The target is the biotin carboxyl carrier protein of bacterial acetyl-CoA carboxylase. The site combines an exposed loop with neighboring strands, offering rings to pack against and several charged side chains.

Target sequence: MSTMNAQLPGVFYRRPTPDHAPFVEVGGKVEPGQTIALIEVMKTYNEVKADRSGTVSRILLDDGDEVEAGQGIVEVDEV

Starting nanobody, numbered sequentially: QVQLVESGGGLVQPGRSLRLSCAASGYTVSQITMAWYRQAPGKQRELVASILPSGTTFYADSVKGRFTISRDNGKNTVYLQMNSLKPEDTAVYYCNVPWEGYWGQGTQVTVSS

Every structure and binding effect here is computed rather than measured. Substitutions are always in the nanobody, and each mutant is built on and compared with the current lead, initially the starting design.

## Position 102

CDR3's Y102 has no steady target contact. Is Y102F a weaker or stronger partner?

Prediction: Apparently neither. F102 makes no steady contact either, so the missing hydroxyl probably had little to do here.

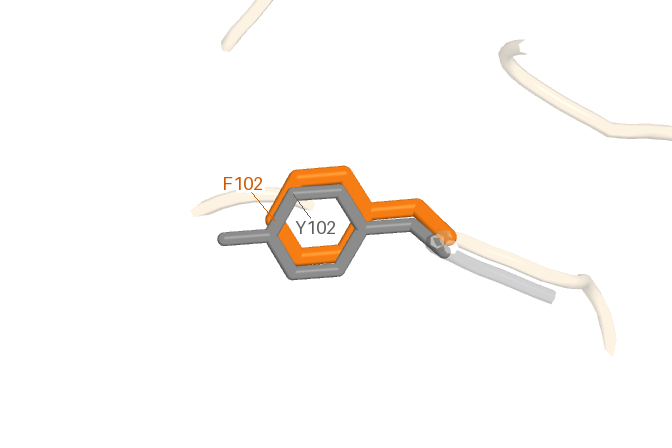
Y102F, with no target residue close enough to draw; close-ups show old side chains gray, new ones orange and target residues blue. These views use one predicted model apiece and draw its polar contacts as dashes; the text counts only contacts that most of the models share.

## Positions 32, 52 and 58

CDR1's I32 packs against target Y45. In CDR2, L52 meets target P16, F23 and E47, and F58 meets P16 and H20. How does binding shift with I32K+L52K+F58T?

Prediction: Sharply downward. No reliable bound structure emerges. Lysines may suit these ring-rich surfaces poorly, though no single substitution can be blamed.

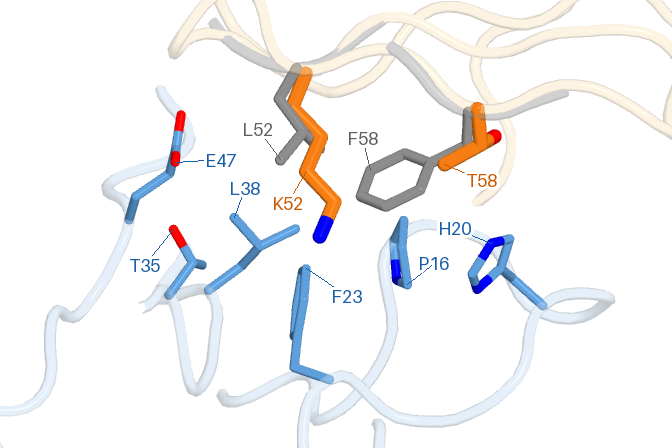
L52K and F58T, overlaid on the lead's pose, near target P16, F23 and E47.

## Positions 50, 99 and 100

CDR2's S50 grazes target T17. CDR3's W99 covers target Y13, R15 through P18, Y45 and D63, while E100 hydrogen-bonds to Y45 near the like-charged E40. Would S50G+W99Q+E100N be an upgrade?

Prediction: No, more of a wash. G50 has no steady contact. Q99 keeps target Y13 and P18 and bonds to R15's backbone, while N100 bonds to both E40 and Y45. Relieved repulsion may offset lost packing.

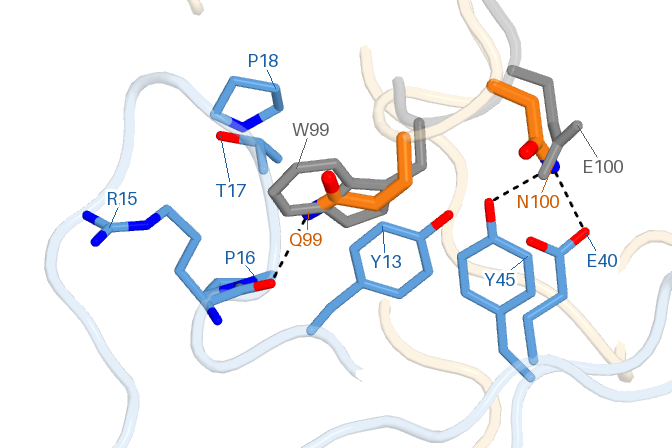
W99Q and E100N near target Y13, P18, E40 and Y45.

## Positions 58, 98 and 99

F58L+P98A+W99I replaces the ring against target P16 and H20, the CDR3 proline on target T17, and the broadly contacting tryptophan. Weaker or stronger?

Prediction: Much weaker, with no dependable placement. Shrinking all three side chains plausibly removes too much contact surface.

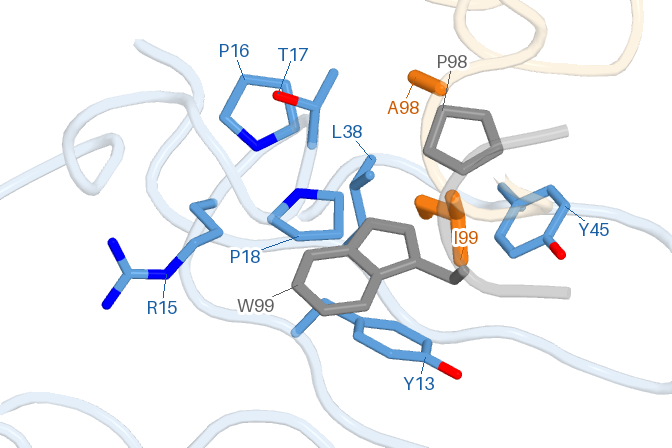
W99I and P98A near target Y13, P16, T17 and P18.

## Position 58

F58D puts an acid where phenylalanine packs against target P16 and H20. Does binding shift?

Prediction: Not appreciably. D58 gives up P16 but touches and hydrogen-bonds to H20, apparently an even trade.

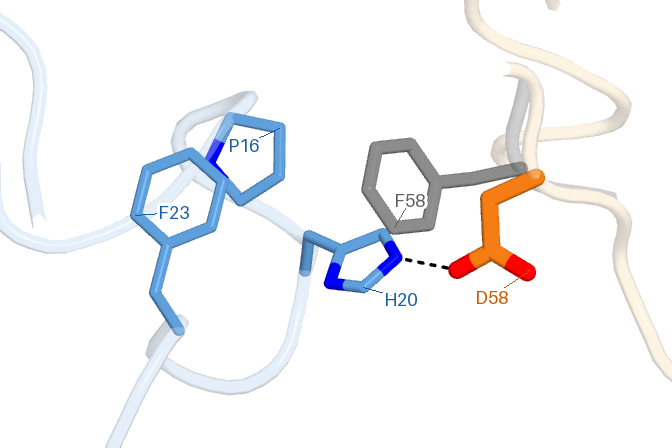
F58D near target P16, H20 and F23.

## Position 35

CDR1's A35 only brushes target T17. Suppose we swap in A35Q: an upgrade?

Prediction: No, a downgrade. Q35 packs against T17, but the nanobody's L52 and W99 lose their hold on target P16, including W99's backbone hydrogen bond. The longer side chain may nudge that loop away.

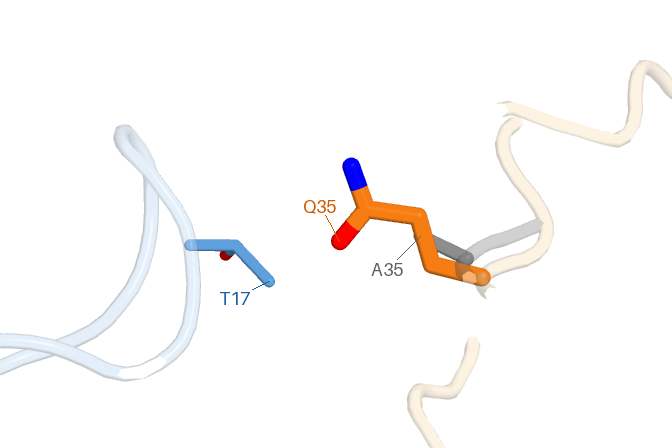
A35Q beside target T17.

## Positions 27, 31 and 54

In CDR1, Y27 rests on target K43, and Q31 touches T44 and pairs backbones with Y45. CDR2's S54 bonds to target E47 through backbone and side chain. Is Y27I+Q31H+S54G weaker or stronger?

Prediction: Stronger, it appears, and it becomes the current lead. H31 preserves glutamine's contacts, G54 keeps the backbone bond, and framework L47 gains target T17. Both I27 and neighboring G26 let go of target K43. These contacts don't readily explain the gain.

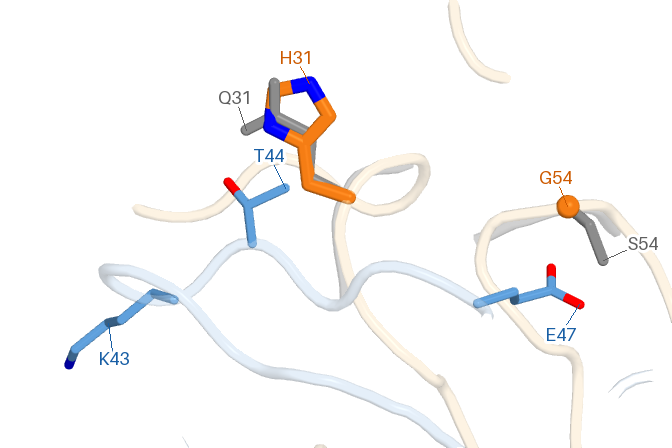
Q31H and S54G near target K43, T44 and E47.

## Position 54

G54 holds target E47 through a backbone hydrogen bond. Which way does G54R move binding?

Prediction: Steeply downward. R54 keeps that bond and packs against E47, but nanobody L47 and E100 lose packing on target D19 and Y45, respectively. Despite the attractive charge, arginine's bulk may disturb the wider fit.

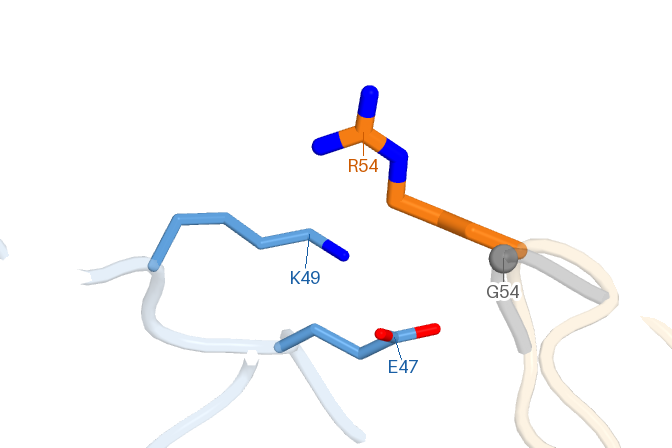
G54R near target E47 and K49.

## Position 33

CDR1's T33 makes only glancing contact with target P16 and L38. Would T33I be an upgrade?

Prediction: Yes, an upgrade, and it is carried forward. I33 packs against target L38 and Y45, and W99 adds a bond to target R15's backbone. Trading a hydroxyl for hydrocarbon likely fills this nonpolar patch better.

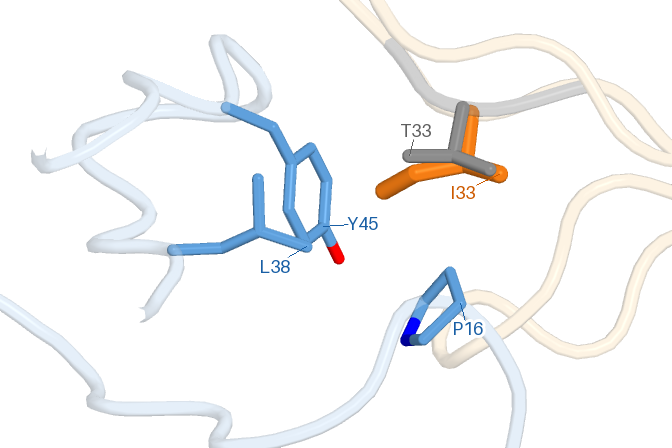
T33I near target P16, L38 and Y45.

## Positions 53, 56 and 58

In CDR2, P53 sits against target Y45, T56 skims E47, and F58 now touches P16, H20 and F23. Is P53E+T56A+F58P a weaker or stronger partner?

Prediction: Far weaker, without a credible docked structure. An acid near target E47 could be repelled, and moving a proline could distort CDR2.

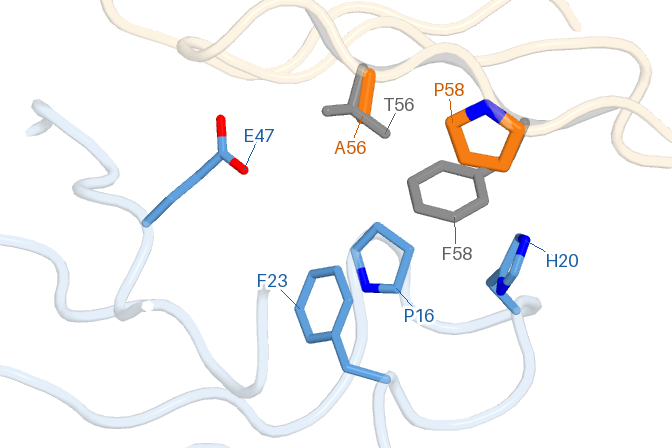
F58P and T56A near target P16, H20, F23 and E47.

## Positions 31 and 99

H31 lies along target T44 and Y45, while W99 bonds to the backbones of R15 and P16 amid extensive packing. What does H31Y+W99Q do to binding?

Prediction: It falls sharply, and the binding orientation becomes uncertain. Q99 was tolerated alongside G50 and N100, so it may need that context, or Y31 may fit poorly.

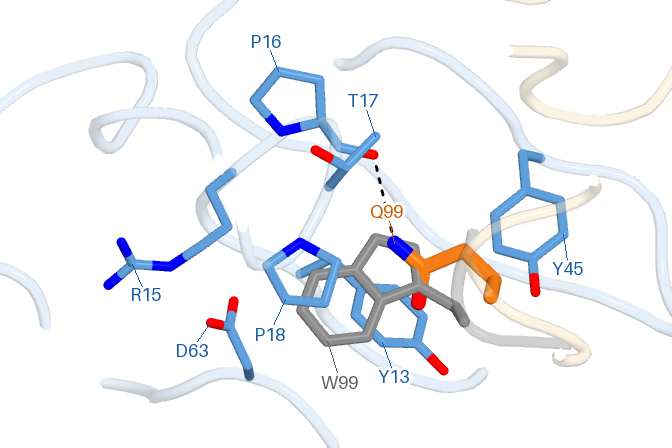
W99Q near target Y13, R15, P16 and Y45.

## Positions 50 and 58

S50 grazes target P16 and T17, and F58 meets P16, H20 and F23. Suppose we try S50H+F58D: an upgrade?

Prediction: Yes, and it becomes the current lead. H50 packs against target P16, T17 and H20, and D58 hydrogen-bonds to H20, though L52 loses P16. F58D alone was neutral in an earlier design, hinting that histidine fills a gap or that the pair cooperates.

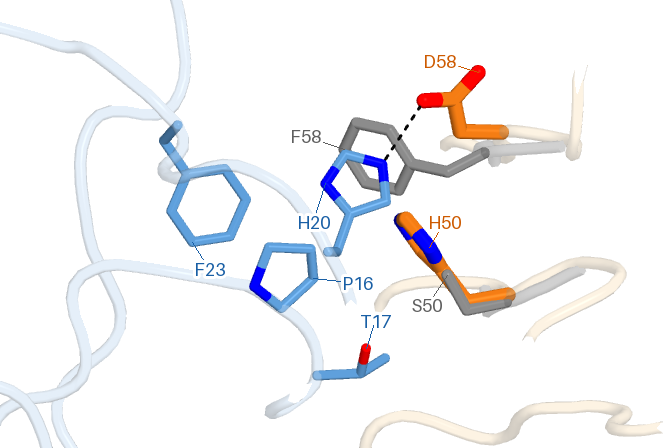
S50H and F58D near target P16, T17 and H20.

## Positions 32 and 102

I32 packs against target Y45, and Y102 now hydrogen-bonds to target K43. Is I32V+Y102G weaker or stronger?

Prediction: Apparently neither, so the lead stays. V32 still reaches Y45, G102 has no steady contact, and W99 drops its bond to target R15. The K43 bond looks dispensable.

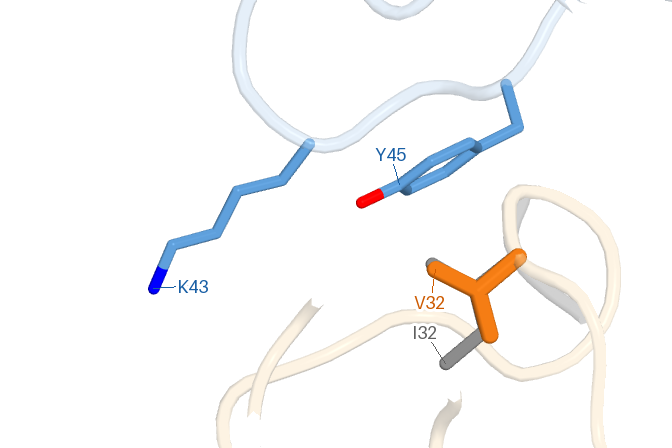
I32V near target K43 and Y45.

## Positions 58 and 98

D58 bonds to target H20, and P98 rests on target T17. How does binding respond to D58N+P98Q?

Prediction: It shifts far downward. Yet N58 keeps the bond and packs against H20, while Q98 reaches both T17 and P18. Contacts don't explain the loss; proline's rigidity or aspartate's charge may matter.

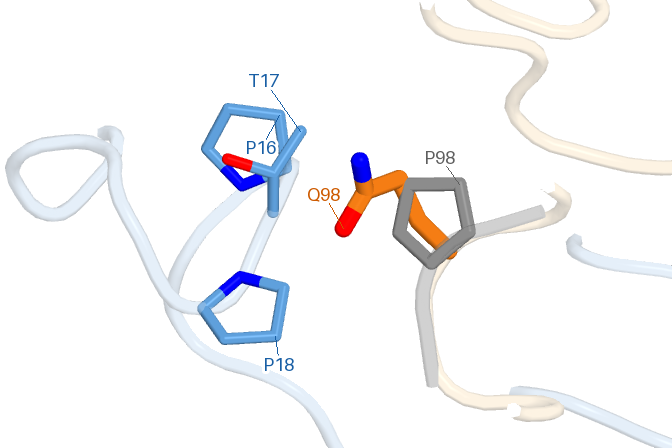
P98Q near target P16, T17 and P18.

## Positions 32 and 53

I32 and P53 both lean on target Y45. Would I32V+P53L be an upgrade?

Prediction: No, a downgrade. Both replacements still touch Y45, and H31 gains a bond to target T44. Since V32 was tolerated alongside G102, suspicion falls on losing P53, which may brace CDR2.

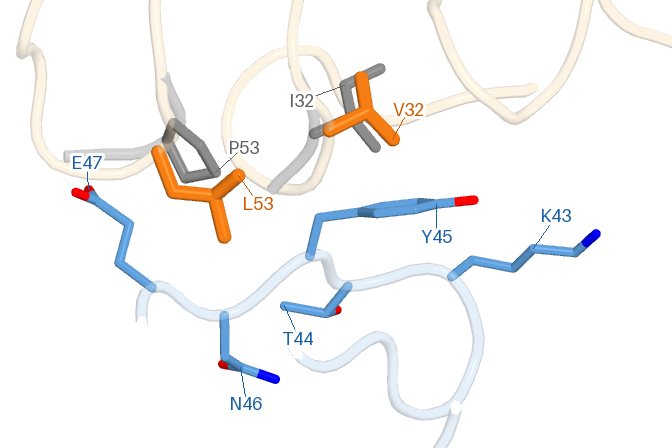
P53L and I32V near target T44, Y45 and E47.

## Positions 32, 53 and 100

I32, P53 and E100 all contact target Y45, with E100 also hydrogen-bonding to it and lying near target E40. Is I32L+P53D+E100Y weaker or stronger?

Prediction: Much weaker, with no trustworthy bound arrangement. Changing three of Y45's neighbors together may dismantle its packing.

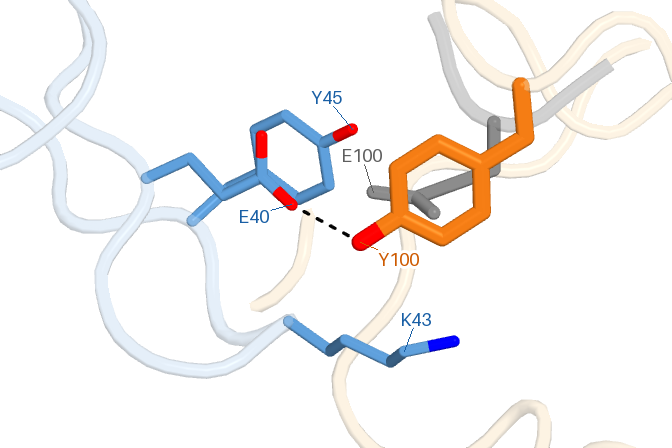
E100Y near target E40, K43 and Y45.

## What this target wants

The best design carries Y27I+Q31H+T33I+S50H+S54G+F58D, and its predicted binding is far better than the starting nanobody's.

Final sequence: QVQLVESGGGLVQPGRSLRLSCAASGITVSHIIMAWYRQAPGKQRELVAHILPGGTTDYADSVKGRFTISRDNGKNTVYLQMNSLKPEDTAVYYCNVPWEGYWGQGTQVTVSS

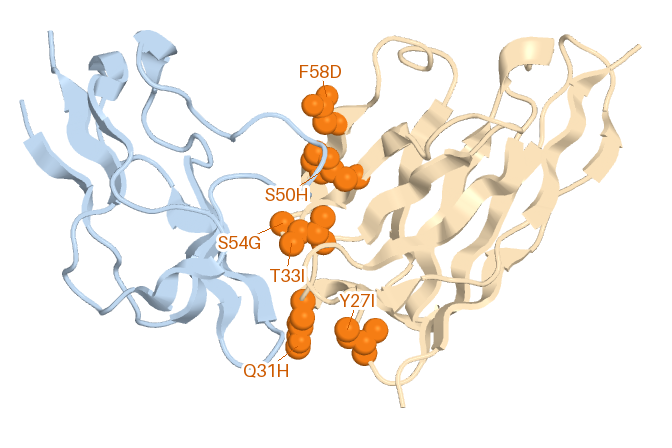
The final complex, with the target pale blue, the nanobody pale orange and side chains that differ from the start as orange spheres.

The predictions favor nonpolar packing around target Y45 and L38, supplied by I32, P53 and especially I33, with H31 pairing backbones alongside. Valine also appears acceptable at 32.

Against the target's R15–H20 loop, they favor H50 paired with D58, plus P98 and the broad ring of W99, although glutamine at 99 held up in one combination. Framework Y37 and L47 contact target D19, while L52 covers target F23 and E47. Target K43 seems to matter less.

The predictions favor keeping positions 35 and 54 small, avoiding glutamine and arginine respectively. They also argue for keeping P53 and P98: every mutant replacing either fared worse, though always with other substitutions present. Extra contacts alone do not guarantee better predicted binding.